Swapping side chains on a minibinder against an AsnC family regulator

The target was a transcriptional regulator of the AsnC family, possibly a single domain of it. Its binding site spanned a helix, neighbouring strands and the adjoining loops, and a two-helix minibinder of 66 residues lay against this surface. Nothing here was measured; every structure and every effect on binding was predicted.

Target sequence: MHTLDDTDKQLLNLLQDDATLPLKTLAERLNISTATAQRRINALTTQKIIARQVAIVDPVKVGHQLTVIVMVKMLHSNTSMQQRFERLMAAQNSVTSCYEISGDYDFILLVNSKNMQDYHAFTRQWLTSENNVAQFNSQFAMNFIKSGTKITLD

Starting binder sequence: PSLEEIAGLSAQLLRHIAENIEGTERKLKKSSSKKYRAMYRKHLRFLRDSYGEIFAFYQETLRKMQ

Structure prediction before any mutation:
Amino acid sequence: MHTLDDTDKQLLNLLQDDATLPLKTLAERLNISTATAQRRINALTTQKIIARQVAIVDPVKVGHQLTVIVMVKMLHSNTSMQQRFERLMAAQNSVTSCYEISGDYDFILLVNSKNMQDYHAFTRQWLTSENNVAQFNSQFAMNFIKSGTKITLD
Amino acid sequence: PSLEEIAGLSAQLLRHIAENIEGTERKLKKSSSKKYRAMYRKHLRFLRDSYGEIFAFYQETLRKMQ
């Protein structure tokens, strides 16, 4: 089912706030049966609308004190070399997001590091000419006003 | 990467830290909020310390190239 009805939308909103909500709680809040709530969750999961369920970790509390917003400019516009860089970034655990963009830069990365020394090591290992990088820019996050994953549905 | 490329990457990072210091200094100068000013001062301290650490690495890299 490609179309989301209002019940699906509100179910997704609730699950994005707390995926551990009991089925009975979900059913009560949506004014549906538990059997119906389960069927809807199964369908949304099968359709990959619920793509995955994960715990969200506070980086500072686990000793990862640095979030860097990195803008990267490719050295060559060759598609093969660009795709290689994309695969390299997708494989890096410290890269929490990688977006291809247009304009003065070709990619934006979100990089989570323990400290500046680890970020510096990351740049030396991965943001090199061998990996098709001409230049990069680093912006160091100082305040996390909002950093969530929720897509609110209406 | 070669020592020359490593020195170049370190120089780029030093520029980024310096630019972020200047930007944070501008925010501090314009802010009247005690909470935000304290946050900007903490960030400046972090950036300035980081600059010193990376600069030491950069100088050592240059020494190895001689």

Below, Leu66 and all residues numbered above 100 belong to the target, and the rest belong to the binder. Each step began from the best design so far, and its swaps were carried forward only where stated.

The first step was Gln12Arg, in the binder's first helix, where glutamine had rested on Phe136 and hydrogen-bonded to its backbone. Checked in silico, it looked like a downgrade. Arginine lay against Gln135 and Phe136 without that bond, and His43 lost its bond to the Phe140 backbone. The longer side chain probably fitted the strand's backbone groups less well.

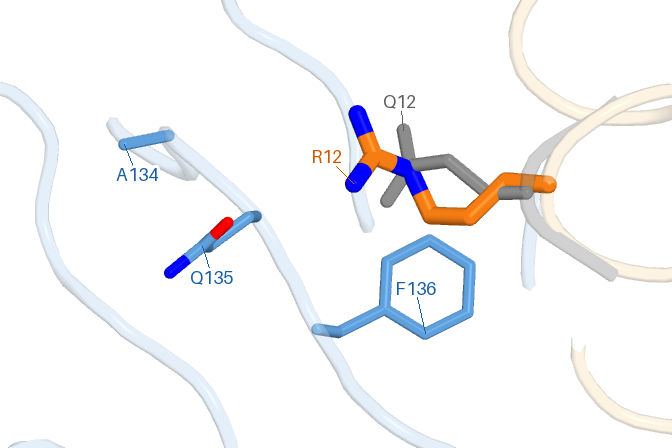
Gln12Arg beside Ala134, Gln135 and Phe136, with the old side chain gray, the new one orange and target residues blue. Each close-up shows one of several predicted models, with close polar atoms joined by dashes; a bond that most other predictions lack is treated as absent in the text.

Step two paired His43Phe with Phe57Tyr in the second helix. His43 had touched Phe140 and Met142 and bonded to the Phe140 backbone; Phe57 had leaned on His120 and Arg124. According to the prediction, the pair made the binder better at holding the target, and both were kept. Phe43 traded the bond for contact with Ala141, while Tyr57 retained its packing and added a hydrogen bond to Arg124. The new hydroxyl may have helped, though this step could not separate the swaps.

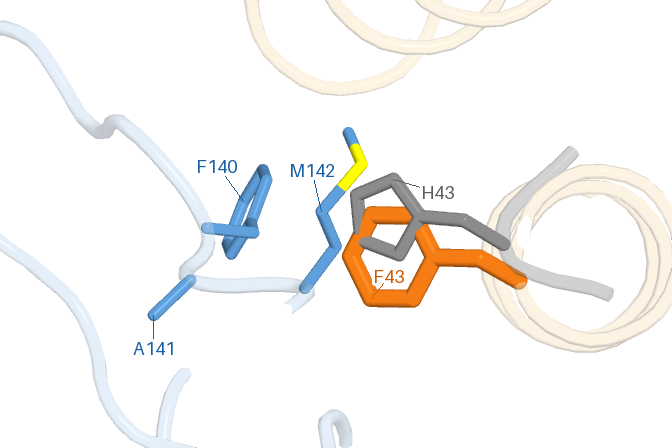
His43Phe beside Phe140, Ala141 and Met142.

Step three combined Glu5Thr, Leu13Thr and Phe46Glu. Glu5 had touched Thr128 and bonded to the side chain and backbone of Ser129. Leu13 had sat against Met116, Tyr119 and His120, and Phe46 against Leu66 and Met116. Predicted affinity fell sharply, and the binder could not be placed reliably. Making two hydrophobic contact residues polar was a plausible cause.

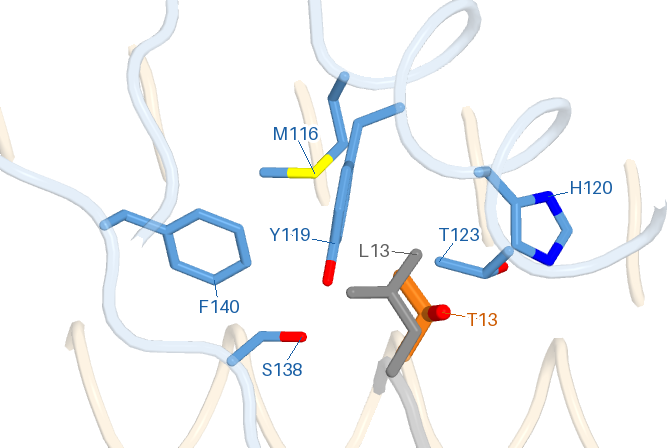
Leu13Thr among Met116, Tyr119, His120 and Phe140.

Step four tried Glu5Arg, at the partner of Ser129, with Thr24Leu, where threonine had touched Met142. The target was expected to be bound far more weakly than by the best design so far. No dependable arrangement emerged, but arginine could not have accepted hydrogen bonds as glutamate did, which may have mattered.

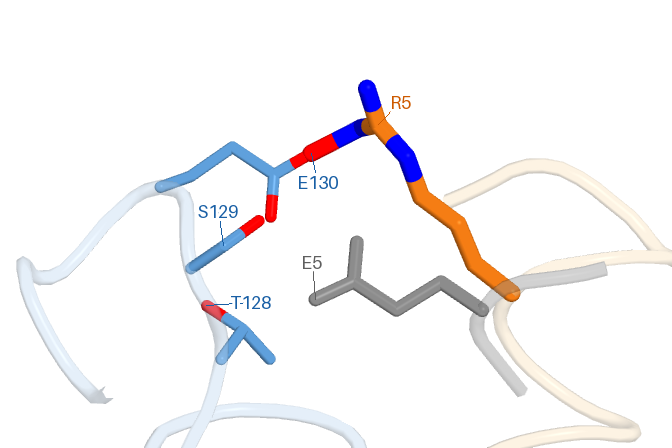
Glu5Arg near Thr128, Ser129 and Glu130.

Step five was His16Asn. Histidine had lain along Phe136, Asn137 and Ser138, bonding to the Phe136 backbone and to both the backbone and side chain of Ser138. In silico this looked like an upgrade, and it was kept. Asparagine let go of Phe136 but preserved the Ser138 bonds, while Gln12 gained contact with Gln135. A compact amide probably sat more comfortably along this strand.

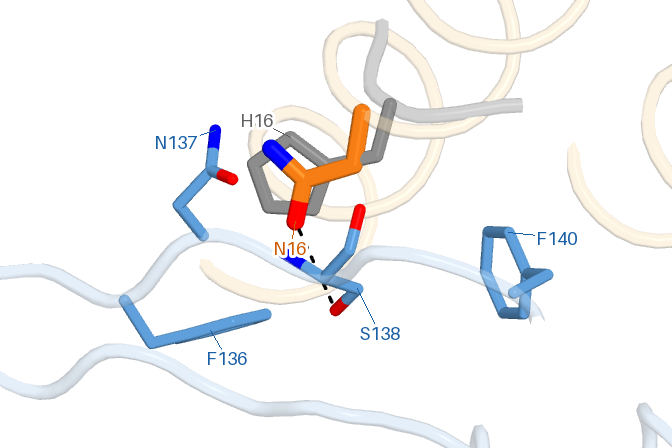
His16Asn beside Phe136, Asn137, Ser138 and Phe140.

Step six combined Glu5Asp, Gln12Ser and Leu13Arg. The old residues had, respectively, bonded to Ser129, bonded to the Phe136 backbone, and touched Tyr119 and His120. The prediction made the binder much worse at holding the target, with no trustworthy placement. The shortened side chains may have fallen short of their partners, and arginine may have forced a charge into a hydrophobic spot.

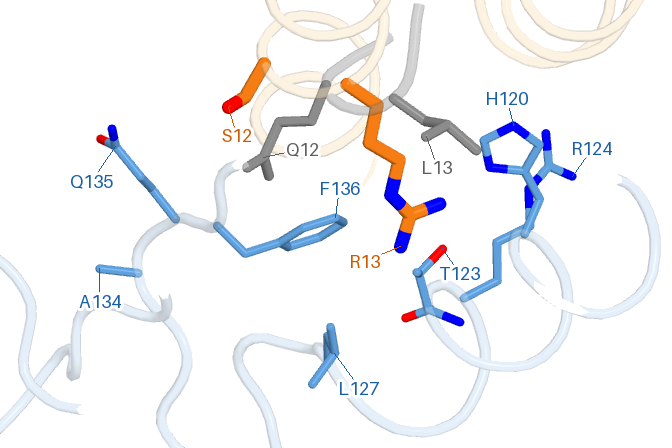
Leu13Arg and Gln12Ser near His120, Arg124, Gln135 and Phe136.

Step seven joined Ser10Gly to Phe46Leu. Serine had bonded to His120, and phenylalanine had covered Leu66 and Met116. Computed affinity decreased steeply. Gly10 made no lasting contact, Leu46 only grazed Leu66, and Glu5 lost its bond to the Ser129 backbone. New contacts elsewhere apparently could not compensate, and glycine may also have loosened the helix.

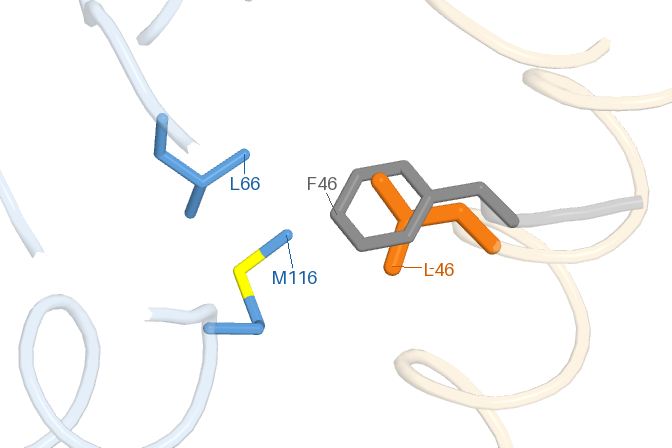
Phe46Leu beside the target's Leu66 and Met116.

Step eight combined Ile6Leu, Thr24Asn and Glu53Leu. Ile6 had brushed Arg124, Thr24 had touched Met142, and Glu53 had lacked a stable partner. The target was predicted to be bound about as well as before, so the swaps were left behind. Leu6 settled against Arg124, Asn24 still met Met142, and Leu53 stayed free. Asn20 lost its bond to the Phe140 backbone, perhaps offsetting any gain.

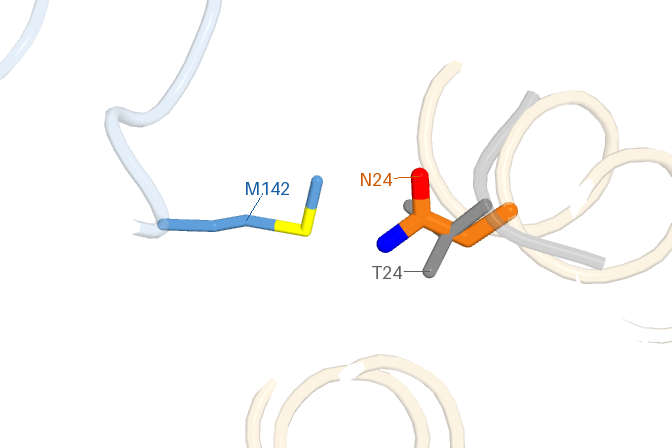
Thr24Asn beside Met142.

Step nine was the reversal Phe43His, where phenylalanine had contacted Phe140, Ala141 and Met142. In silico it looked like a wash, and Phe43 stayed. Histidine recovered the Phe140 backbone bond but left Ala141. Either ring seemed to serve, suggesting that Tyr57 had supplied the gain in step two.

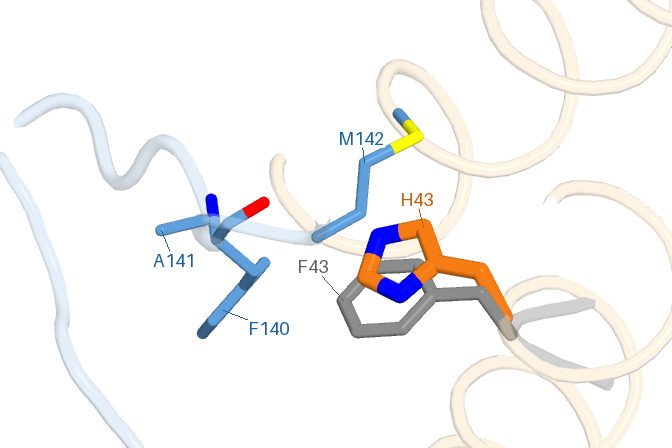
Phe43His beside Phe140, Ala141 and Met142.

Step ten combined Gln12His, Leu13Trp and Glu19Tyr. Gln12 had engaged Gln135 and Phe136, Leu13 had touched Tyr119 and His120, and Glu19 had bonded to Asn137. By the prediction, the binder became far worse at holding the target. No reliable complex was available to explain this, though crowding by tryptophan was a reasonable suspicion.

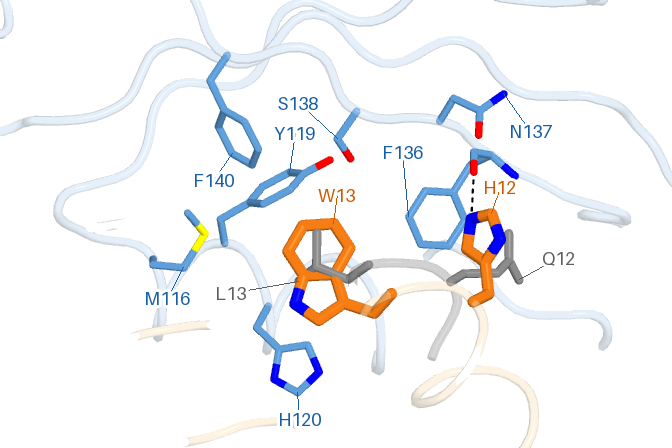
Leu13Trp and Gln12His near Tyr119, His120, Phe136 and Asn137.

Step eleven brought together Ile6Glu, Tyr36Arg and Phe43His. Ile6 and Tyr36 had only skimmed Arg124 and Asn143, respectively, while Phe43 had rested on Phe140, Ala141 and Met142. Predicted affinity increased, and all three were kept. Glu6 still just reached Arg124, Arg36 had no steady partner, and His43 touched Phe140 and Met142, while Lys27 replaced Thr24 against Met142. These contacts did not explain the gain, although a negative charge near Arg124 may have contributed.

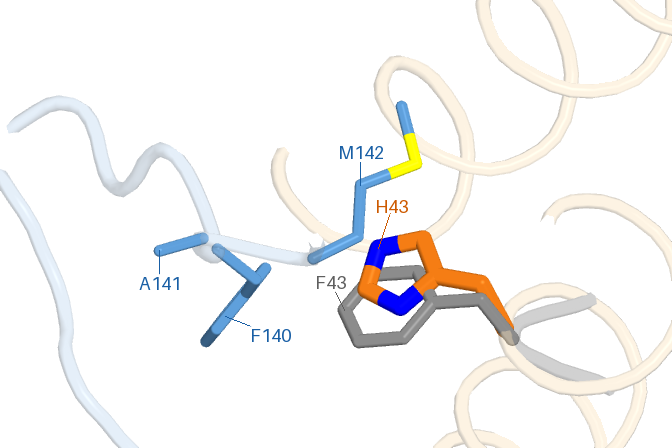
Phe43His with Phe140, Ala141 and Met142.

Step twelve combined Gln12Arg, Lys34Pro and Tyr57Asp. Gln12 had bonded to the Phe136 backbone, Lys34 had made no lasting contact, and Tyr57 had held His120 and Arg124. The computed result was a downgrade. Arg12 again lacked the backbone bond, and Asp57 bonded to Gln117 and His120 but abandoned Arg124. Either loss could have been responsible, as could helix strain from Pro34, which also lacked a target partner.

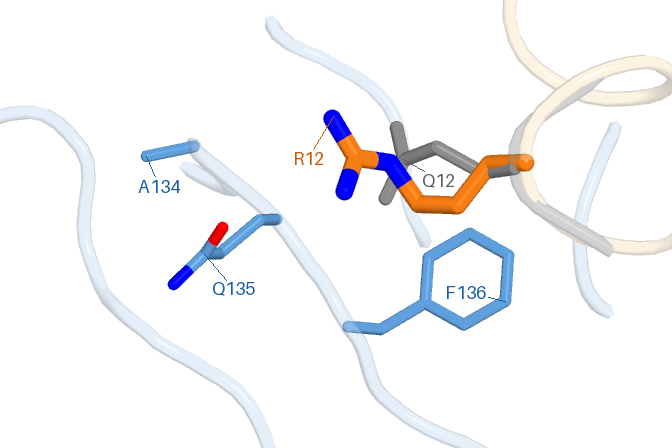
Gln12Arg with Ala134, Gln135 and Phe136.

Step thirteen paired Asn16Gln with His43Arg. Asn16 had bonded to Ser138, and His43 had lain on Phe140 and Met142. The modelled hold on the target became much worse. Gln16 kept the Ser138 bonds and added one to the Phe136 backbone. Arg43 bonded to the Ala141 backbone, but both it and Leu47 lost contact with Phe140. Extra hydrogen bonds seemingly could not replace packing around that ring.

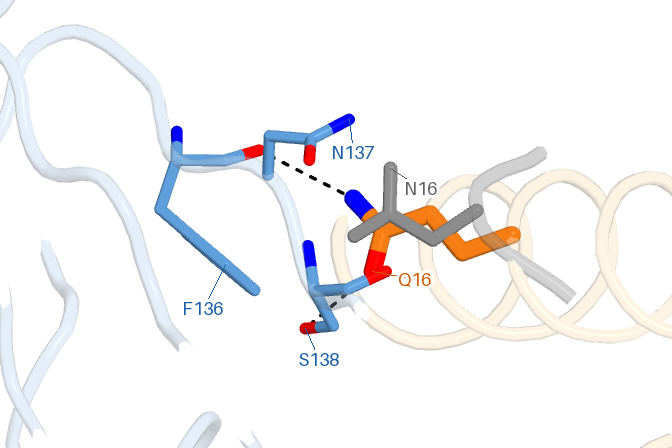
Asn16Gln beside Phe136, Asn137 and Ser138.

Step fourteen was Tyr57Glu, at the ring that had covered His120 and Arg124 and bonded to the latter. Predicted affinity decreased. Glutamate bonded to Gln117 and His120 but supplied none of the packing, suggesting that this position benefited from an aromatic surface.

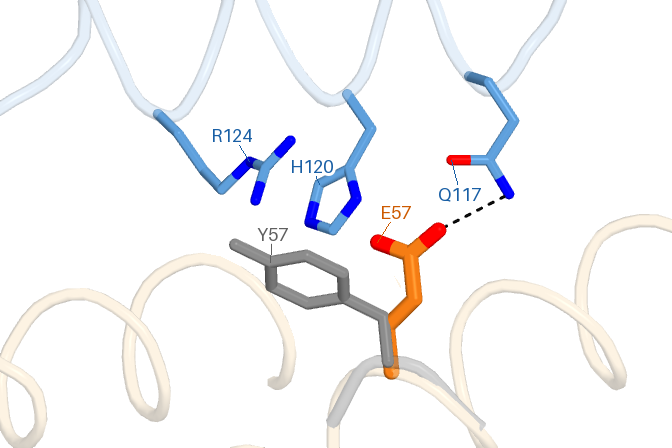
Tyr57Glu beside Gln117, His120 and Arg124.

Step fifteen combined Leu13Trp, Met39Leu and Ser50Ile. Leu13 had touched Tyr119 and His120, Met39 had met Asn143, and Ser50 had sat against Met116. The target was expected to be bound far less well, and the binder found no convincing position. Added bulk at positions 13 and 50 may have crowded the target's helix.

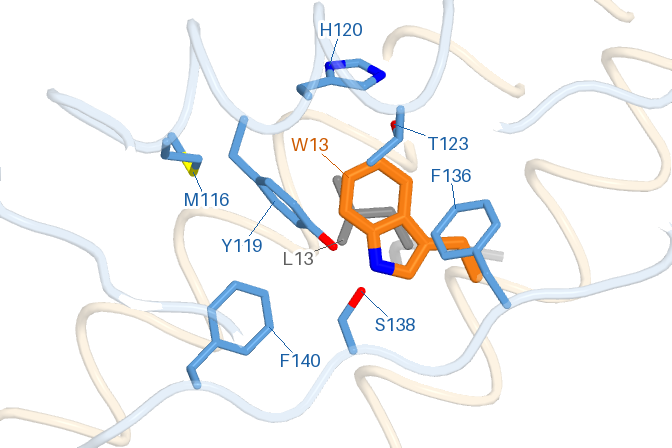
Leu13Trp among Met116, Tyr119, His120 and Phe140.

Step sixteen paired Glu5Arg with Leu47Phe. Glu5 had bonded to Ser129, and Leu47 had rested on Phe140. In silico this looked like a large downgrade. Arg5 exchanged the Ser129 bonds for a salt bridge to Glu130, and Glu6 formed another with Arg124. Phe47 reached Phe140 and Met142, but Asn20 lost its bond to Phe140 and His43 its packing there. The new contacts were probably worth less than those displaced.

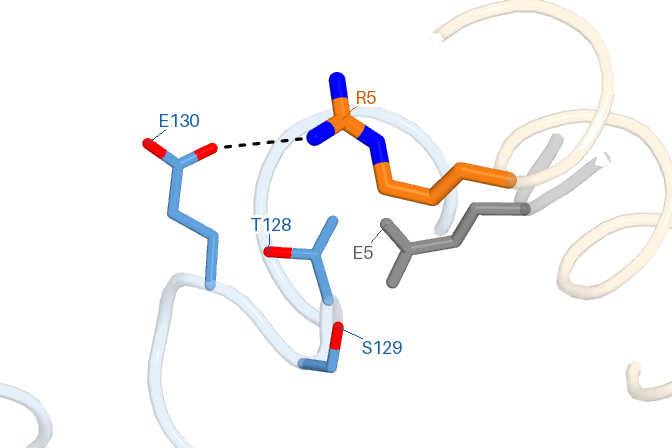
Glu5Arg beside Thr128, Ser129 and Glu130.

Step seventeen was Glu5Pro, again at the residue bonded to Ser129. According to the prediction, it left the binder far worse at holding the target. Proline made no stable contact, although Glu6 gained a salt bridge to Arg124. Losing the Ser129 bonds was the likeliest cause, though proline might also have disturbed the helix.

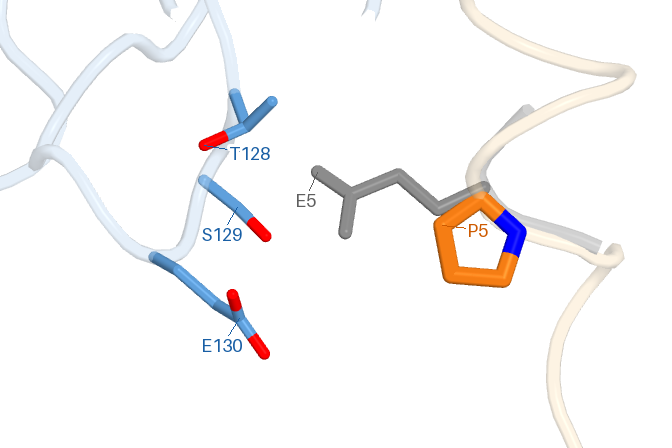
Glu5Pro beside Thr128, Ser129 and Glu130.

Step eighteen paired Gly52Pro with Tyr57Asp. Gly52 had lacked a steady target partner, whereas Tyr57 had engaged His120 and Arg124. Computed affinity decreased. Pro52 gained no contact, and Asp57 touched and bonded to His120 alone. Losing the ring probably hurt again, and a mid-helix proline may have added to the cost.

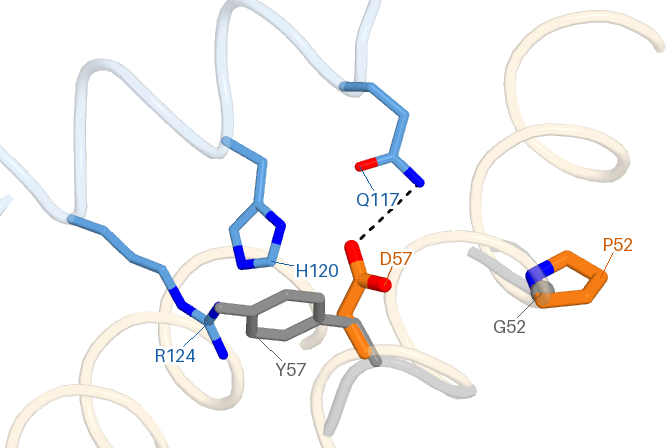
Tyr57Asp and Gly52Pro with Gln117, His120 and Arg124.

Step nineteen was Leu13Phe, where leucine had nestled against Tyr119 and His120. The target was predicted to be bound much more weakly. Phenylalanine additionally reached Met116, Phe136 and Phe140, but Ser10 lost its His120 bond, Leu9 its contact with Arg124, and Gln12 its packing against Phe136. The larger ring probably wedged its neighbours away from their partners.

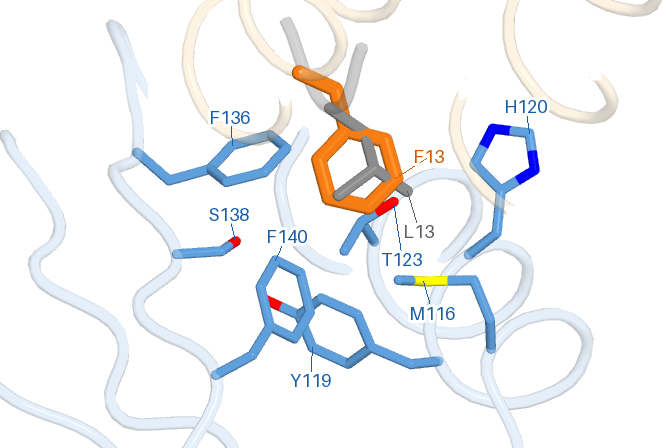
Leu13Phe among Met116, Tyr119, His120, Phe136 and Phe140.

The best design overall came from step eleven. It carried Ile6Glu, His16Asn, Tyr36Arg and Phe57Tyr, with position 43 back at histidine. Its interface was modelled with confidence, and it was predicted to bind far better than the starting design.

Final binder sequence: PSLEEEAGLSAQLLRNIAENIEGTERKLKKSSSKKRRAMYRKHLRFLRDSYGEIFAYYQETLRKMQ

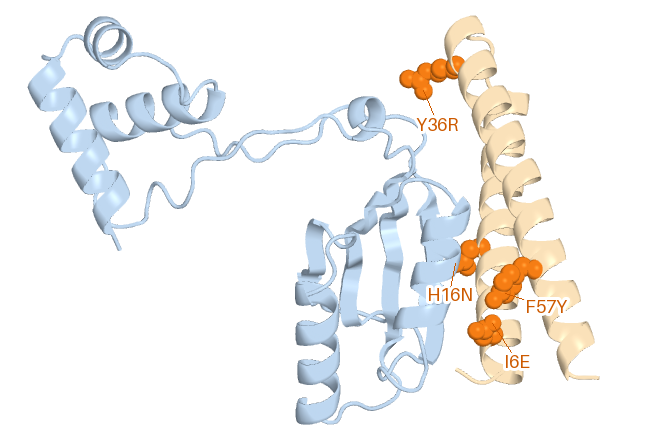
The whole final complex, with the target pale blue, the binder pale orange and side chains that differ from the start as orange spheres.

On the binder's first helix, the predictions favored polar side chains matched to the target's loop and strand: glutamate at 5 for Ser129, glutamine at 12 for the Phe136 backbone, and asparagine at 16 for Ser138, supported by Asn20. Against the target's helix they favored a medium-sized hydrophobic leucine at 13, with Ser10 bonding to His120. On the second helix they favored histidine or phenylalanine at 43 for Phe140 and Met142, and tyrosine at 57 for His120 and Arg124. Phe46 and Leu47 covered the hydrophobic patch of Leu66, Met116 and Phe140, though neither was swapped alone.

The predictions argued against giving up glutamate at 5, and against arginine at 12, extra bulk at 13 or an acid at 57. Less certainly, because these came with other swaps, they also disfavored polar residues at 13, arginine at 43 and removing the ring at 46. Added contacts offered no predicted benefit when they came at the expense of this fit.